Fitting an antibody to a charged helical surface of RpoS

The site on the bacterial RNA polymerase sigma factor RpoS mixes acidic and basic side chains with hydrophobic ones across short helices and loops. A binder has to cover the nonpolar parts while finding partners for the charges it buries. All structures and changes in binding described here are computed, and none has been measured.

Target sequence: MKQSIVKWLFELNAKQREVLARRFGLLGYEAATLEDVGREIGLTRERVRQIQVEGLRPPAGNPAGSGAEHRSAIPRIRHFS

Starting antibody Fv: VH: QVQLVQSGAEVKKPGSSVKVSCKASGGSVSRFIISWVRQAPGQGLEWMGWIGHLYDNTNYAQKFQGRVIITADESSNTAYMELNSLKSEDTAVYYCAKRGRFLVGYVVVPDTAAADIWGQGTMVTVSS VL: DIVLTQTPLSLPVSLGDQASISCRSSQSLLSGSGKNYLHWYLQKPGQSPKLLIYKASNRASGVPDRFSGSGSGTDFTLKISRVEAEDLGVYFCSQTIQTGPITFGAGTKLELK

Modelled complex:
Amino acid sequence: MKQSIVKWLFELNAKQREVLARRFGLLGYEAATLEDVGREIGLTRERVRQIQVEGLRPPAGNPAGSGAEHRSAIPRIRHFS
Amino acid sequence: QVQLVQSGAEVKKPGSSVKVSCKASGGSVSRFIISWVRQAPGQGLEWMGWIGHLYDNTNYAQKFQGRVIITADESSNTAYMELNSLKSEDTAVYYCAKRGRFLVGYVVVPDTAAADIWGQGTMVTVSS
Amino acid sequence: DIVLTQTPLSLPVSLGDQASISCRSSQSLLSGSGKNYLHWYLQKPGQSPKLLIYKASNRASGVPDRFSGSGSGTDFTLKISRVEAEDLGVYFCSQTIQTGPITFGAGTKLELK
């Protein structure tokens, strides 16, 4: 499971990967709130939330194939703040 | 290991400009928040601003707003601080410092939220 | 701006003494998640500042355990249990509770008696 989450993270753009890793305590980060992530990377809480939402969004227009299999490893963490 | 190496000392006349470089190695300048902090002789530390290149974000201290430009160039892995309309009170050592972390595979050093690596400093002397 | 007031400004010691340096903030540095965004640096003569303690109480990599930080909110303390010659220099506190402005204390010079 952790190896699949890491592979999924590295499919995201650098902004999304950094935000999600910090939010969920992945890649050696300690899990942090939206506010603390924003403080640490120089963004507002709302902008951090938006980047997180974008990173969790399924890919548009091509839900099938190996991409869909890969997306099944997306974390199911429901409580973000 | 991350290192920041700054350009050499400069002597400037009042009214001119200076542009100090800060070259990163062991990590990408685009992934750090690069802060610029100066220290006048015998004085404390004064924050000038920072750049977060990954997020296309800058923040300047009010005192320097309109006189300072902080940039980063990903291709040369170098950050820059330009200070315009120099005055004698701008005589100081100028430091770049990074906060934030860099990724090496999936093994990561925790982010301290503090300036953890500093350049060696650049003395800028403003005199007629 | 958040003002950080350090006391004392000069701290003469003998080697082996315990040293204690205070940093008081004009506003709370405690985040809503319970983290204190207060950091300590040492600047030795002729050198750049070096991070010692981050987020009030965490030692940076390679920092000896004779250094400890404590405090919360507005009042913070850096302690050195036994001062060594390599510890001499100027100590600064700094806050990053705000994304800007980032501010520093005026410094405490730790020097031999």

Numbering is sequential along each chain. Antibody residues carry the label VH or VL, and unlabelled residues belong to the target. Each mutant is built on and compared with the current lead, initially the starting design.

What happens with VH I33L, Y55D, N57D and Y106F? VH I33 contacts I41, VH Y55 covers K15, I41, L43 and I51, VH N57 hydrogen-bonds to the G42 backbone, and VH Y106 meets V6.

Prediction: The mutant ranks lower and has no reliable pose. A carboxylate probably suits the largely hydrophobic patch poorly.

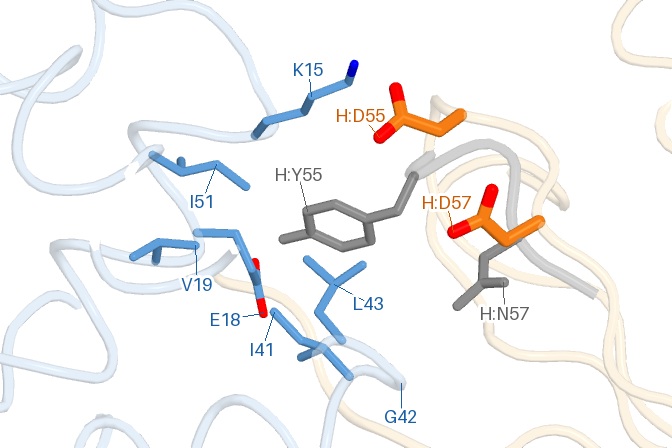
VH Y55D and N57D overlaid on the earlier pose near I41, G42 and L43, with old side chains gray, new ones orange and target residues blue. Dashes in these pictures mark polar contacts in a single prediction; a bond that most other predictions lack is treated as absent in the text.

How do VH R101F and G105R fare with VL K55F and T99L? VH R101 pairs with E18 and hydrogen-bonds to Y29, VH G105 has no steady contact, VL K55 pairs with E40, and VL T99 rests on R39.

Prediction: Binding is expected to weaken. VL L99 reaches G42, L43 and T44, and VH F101 makes a backbone hydrogen bond with Y29, but these apparently do not repay two lost salt bridges.

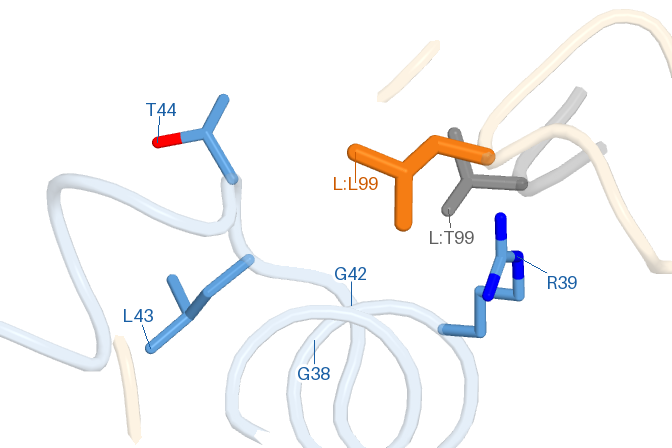
VL T99L beside R39, G42, L43 and T44.

What follows from VH Y55L with VL S33A and Y37R? VH Y55 covers the hydrophobic patch, VL S33 hydrogen-bonds to D36, and VL Y37 lies against R39 while hydrogen-bonding to D36 and E40.

Prediction: The mutant underperforms badly in silico, and its placement is uncertain. Losing both hydroxyls beside D36 and adding a positive charge near R39 could each contribute.

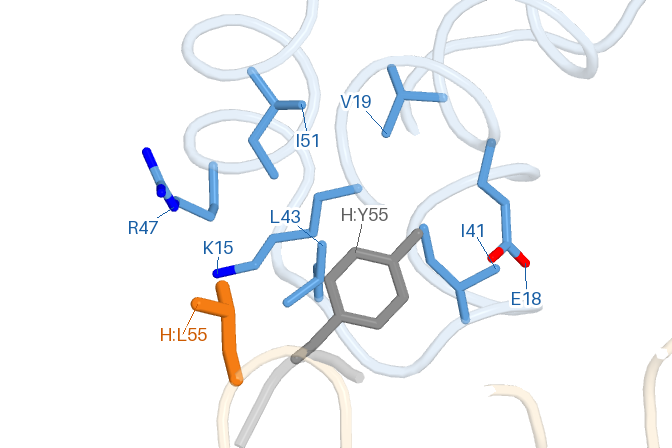
VH Y55L among K15, I41, L43 and I51.

What about VH R99Y, L103Y and D111S? VH R99 grazes R39 and E40, VH L103 contacts F10, and VH D111 forms a salt bridge with R22 while sitting near the like-charged E40.

Prediction: Together they are expected to destabilize the complex. Neither tyrosine finds a steady partner, and VH S111 only brushes R22. Relief from E40 seems not to offset the lost contacts.

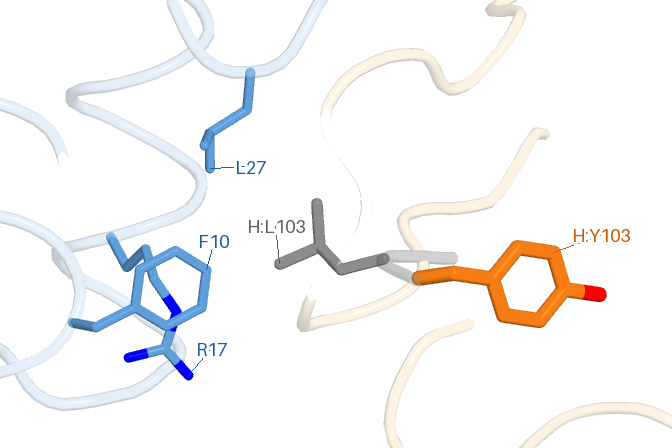
VH L103Y near F10, R17 and L27.

How does the complex respond to VH R31Y and P110N with VL S33D? VH R31 sits near the like-charged R17, VH P110 has no steady contact, and VL S33 hydrogen-bonds to D36.

Prediction: Modelled binding is much weaker, with no trustworthy pose. Aspartate facing D36 plausibly turns a hydrogen bond into repulsion.

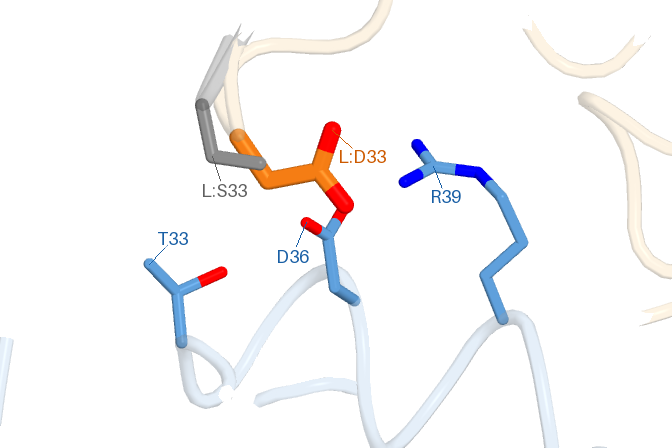
VL S33D overlaid on the earlier pose beside T33, D36 and R39.

Where do VH L54F, R101E and V108R with VL Y37F rank? VH L54 contacts A14 and K15, VH R101 pairs with E18, VH V108 meets L27, and VL Y37 hydrogen-bonds to D36 and E40.

Prediction: They rank lower. VH F54 keeps both contacts and VH R108 hydrogen-bonds to the G28 backbone. However, VH E101 loses the salt bridge, and VL F37 keeps packing against D36 and R39 without hydrogen bonds. These polar losses probably dominate.

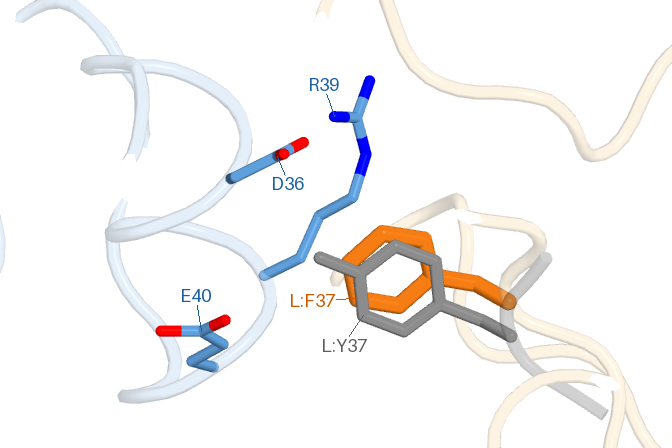
VL Y37F beside D36, R39 and E40.

What do VH N57L, R99T and P110Q do? VH N57 bonds to the G42 backbone, VH R99 skims R39 and E40, and VH P110 has no lasting contact.

Prediction: Computed binding is weaker and the pose is unresolved. Leucine cannot supply the side-chain hydrogen bond, and removing proline may loosen CDR-H3.

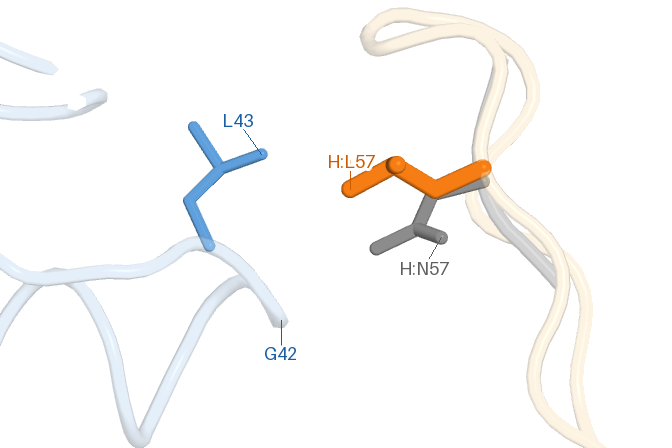
VH N57L next to G42 and L43.

What comes of VH G100I and R101V with VL Y37Q? VH G100 has no steady partner, VH R101 engages E18 and Y29, and VL Y37 spans D36, R39 and E40.

Prediction: The mutant ranks far lower and cannot be placed with confidence. Valine lacks arginine's charge and glutamine lacks tyrosine's flat ring, so both chains may lose their grip.

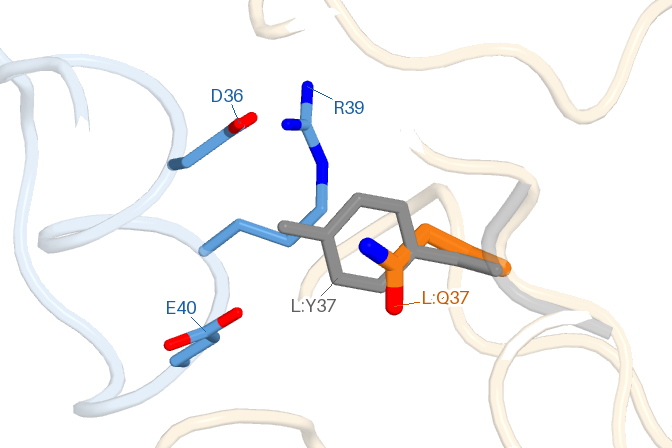
VL Y37Q overlaid on the earlier pose by D36, R39 and E40.

How do VL Y37D, T96V and I97V compare? All three original residues meet R39, VL T96 only faintly and VL I97 through both packing and a backbone hydrogen bond. VL Y37 also bonds to D36 and E40.

Prediction: This mutant underperforms in silico, leaving no dependable pose. Although R39 is nearby, the new aspartate would probably face two target carboxylates.

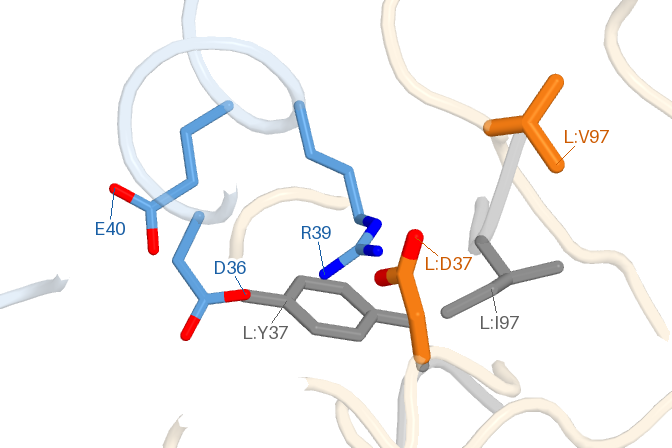
VL Y37D and I97V around D36, R39 and E40.

What is the effect of VH L54E, N57S and R101Y? VH L54 lies on A14 and K15, VH N57 bonds to the G42 backbone, and VH R101 engages E18 and Y29.

Prediction: The mutations are expected to destabilize the complex severely, and no clear pose emerges. Tyrosine cannot balance the charge of E18, and serine may be too short to reach G42.

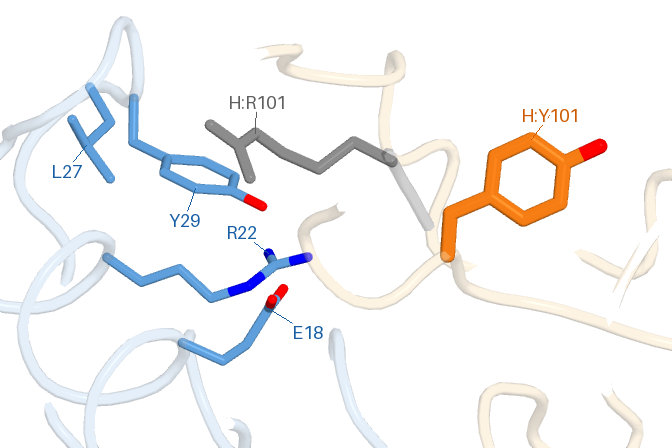
VH R101Y near E18, R22 and Y29.

What happens with VH W50H and L54H plus VL T96Y? VH W50 covers G42, VH L54 contacts A14 and K15, and VL T96 grazes R39.

Prediction: Binding is modelled as weaker, with the pose in doubt. Polar histidines may replace the hydrophobic packing poorly.

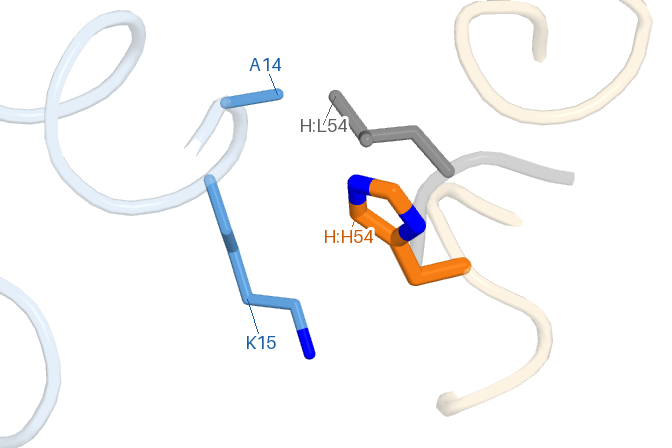
VH L54H beside A14 and K15.

How do VH Y55F and Y106G fare with VL G32S? VH Y55 covers K15, I41, L43 and I51, VH Y106 touches V6, and VL G32 has no steady contact.

Prediction: The mutant outperforms the starting design in silico and becomes the current lead. VH F55 adds packing against E18 and V19, and VL S32 hydrogen-bonds to E35. VH G106 makes little contact, but VH F102 now meets E18 and I41, and VH L103 meets R17. Without its hydroxyl the ring may fit the patch more closely, though no mutation is tested alone.

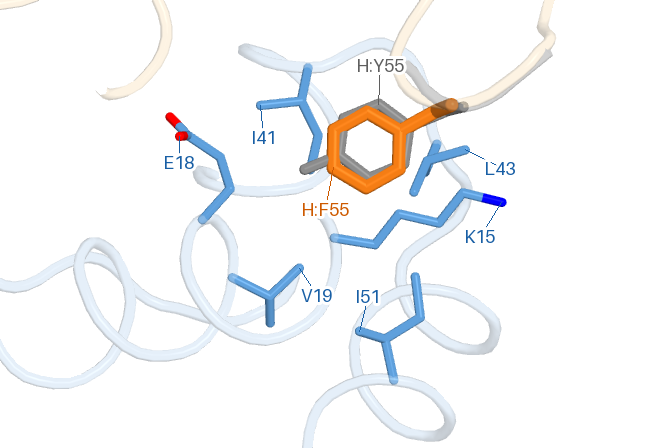
VH Y55F among K15, E18, V19, I41, L43 and I51.

What about VH F55Y and V108Y with VL K35N? VH F55 fills the patch, VH V108 now rests on Y29, and VL K35 brushes several residues, including D36 and E40.

Prediction: Computed binding is much weaker. VH Y55 loses the E18 and V19 packing, although VH Y108 contacts G28 and Y29 and VL N35 hydrogen-bonds to D36. Poorer ring packing and one less positive charge beside the acids may contribute, but the contacts hardly explain so large a drop.

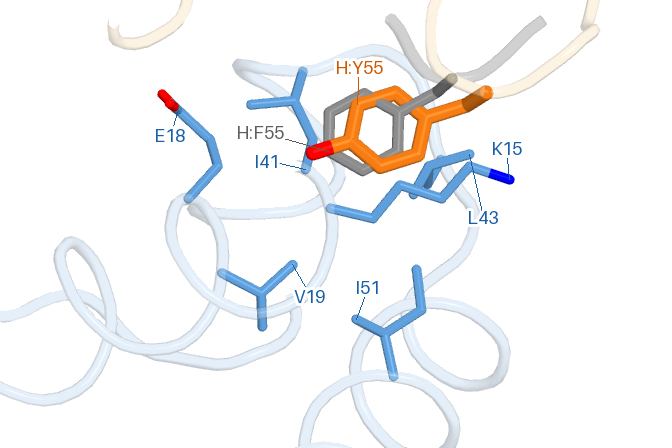
VH F55Y beside E18, V19, I41 and L43.

Where do VH N57G with VL S32T and Y37D rank? VH N57 bonds to the G42 backbone, VL S32 bonds to E35, and VL Y37 lies across D36, R39 and E40.

Prediction: They fall far below the current lead, without a credible pose. Glycine removes a hydrogen-bonding side chain, and aspartate again is likely to repel the target's acids.

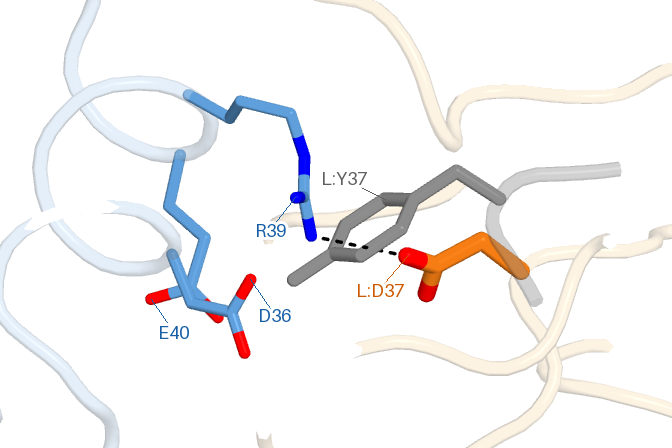
VL Y37D by D36, R39 and E40.

What follows from VH I33L, G52S, V109S and A113S? VH I33 contacts I41, VH A113 grazes E40, and VH G52 and V109 have no steady partners.

Prediction: The set is expected to stabilize the complex and becomes the current lead. VH S52 hydrogen-bonds to the I41 backbone, VH S113 to E40, and VH R99 to the R39 backbone. VH L33 touches only lightly, and VH S109 finds no partner. The new bonds seem to outweigh those lost from VL S31 to D36 and from VL Y37 to E40.

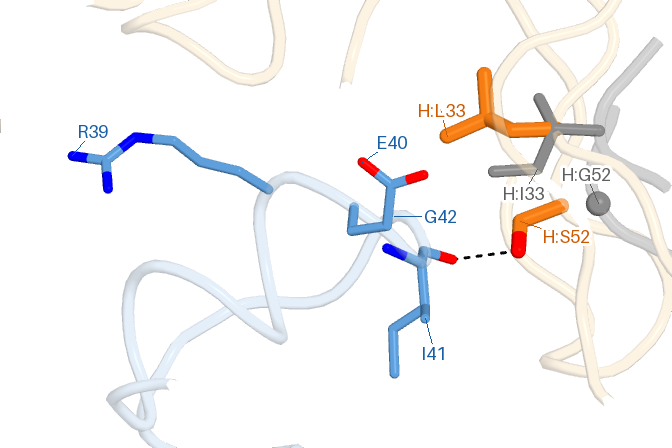
VH I33L and G52S along R39, E40, I41 and G42.

How does the complex respond to VH L33I, F55Y and S113A with VL S32G? VH L33 skims I41 and its neighbors, VH F55 fills the patch, VH S113 bonds to E40, and VL S32 bonds to E35.

Prediction: These reversions rank lower. VH I33 regains I41 and VH Y55 hydrogen-bonds to E18, but packing on E18 and V19 and both serine bonds disappear. This supports their joint value without separating their shares.

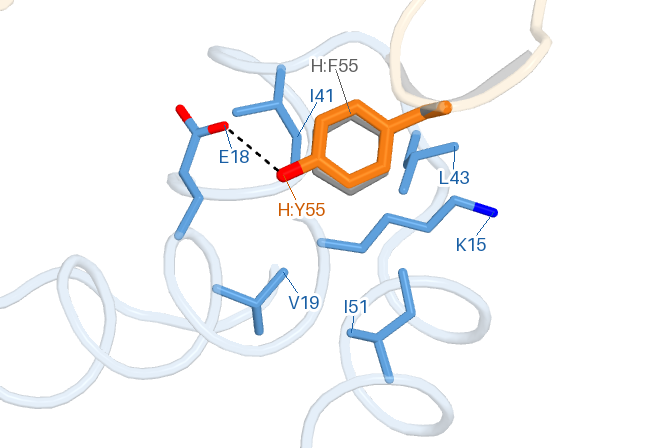
VH F55Y near K15, E18, V19 and I51.

What do VH W50A and D111V with VL Y37D do? VH W50 covers G42, VH D111 pairs with R22, and VL Y37 bonds to D36 and lies against R39.

Prediction: The mutant underperforms in silico. VH A50 loses contact, VL D37 only grazes R39, and VH V111 packs against R22 and E40 without a salt bridge. New G42 contacts from VH L33 and VL T99 apparently cannot compensate.

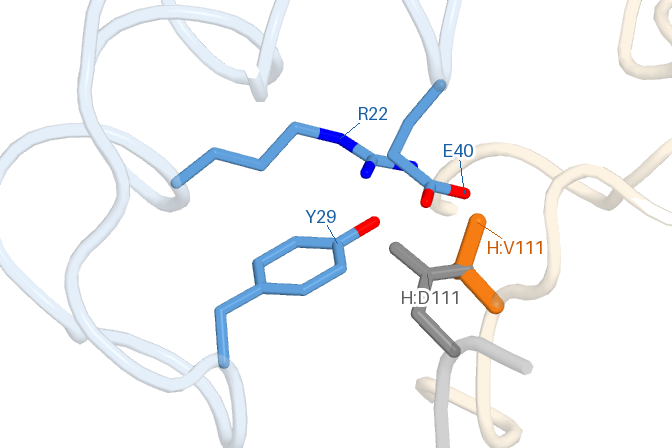
VH D111V beside R22, Y29 and E40.

What comes of VH N57I and R101S with VL S33Y? VH N57 bonds to the G42 backbone and contacts L43, VH R101 now only brushes E18, R22 and Y29, and VL S33 bonds to D36.

Prediction: Modelled binding is far weaker. VH I57 keeps only L43, VH S101 remains marginal, and VL Y33 shifts onto T33. Losing hydrogen bonds to G42 and D36, plus that from VH S52 to I41, is the likely cost.

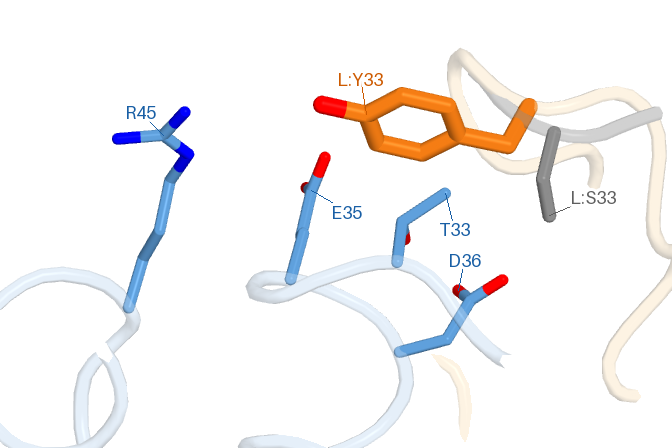
VL S33Y near T33, E35 and D36.

The best design overall carries VH I33L, G52S, Y55F, Y106G, V109S and A113S with VL G32S. It ranks far above the starting design, and its predicted interface is confident.

Final sequence: VH: QVQLVQSGAEVKKPGSSVKVSCKASGGSVSRFLISWVRQAPGQGLEWMGWISHLFDNTNYAQKFQGRVIITADESSNTAYMELNSLKSEDTAVYYCAKRGRFLVGGVVSPDTSAADIWGQGTMVTVSS VL: DIVLTQTPLSLPVSLGDQASISCRSSQSLLSSSGKNYLHWYLQKPGQSPKLLIYKASNRASGVPDRFSGSGSGTDFTLKISRVEAEDLGVYFCSQTIQTGPITFGAGTKLELK

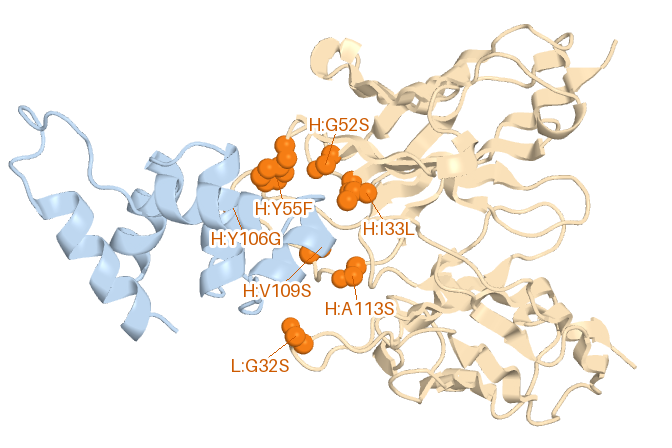
The final complex, with the target pale blue, the binder pale orange and side chains that differ from the start as orange spheres.

Since every mutant combines several mutations, preferences at single positions are inferences. The predictions favor phenylalanine at VH 55, against V19, I41, L43 and I51, with hydrophobic support from VH W50, L54, F102 and L103. The target backbone from R39 to G42 calls for hydrogen-bond partners, supplied by VH R99, S52 and N57 and the backbone of VL I97. Small hydroxyl side chains suit the acids: VL S32 for E35, VL S33 for D36 and VH S113 for E40. VL Y37 offers both a hydroxyl for D36 and a ring for R39, while VH D111 and D56 balance R22 and K15.

The predictions argue against carboxylates at VL 33, VL 37 or VH 55, and against giving up salt bridges or hydrogen bonds for extra hydrophobic bulk. Every mutant replacing VL Y37, VH N57 or VH R101 ranks lower, so the predictions favor keeping all three, even though the arginine's final contacts are slight.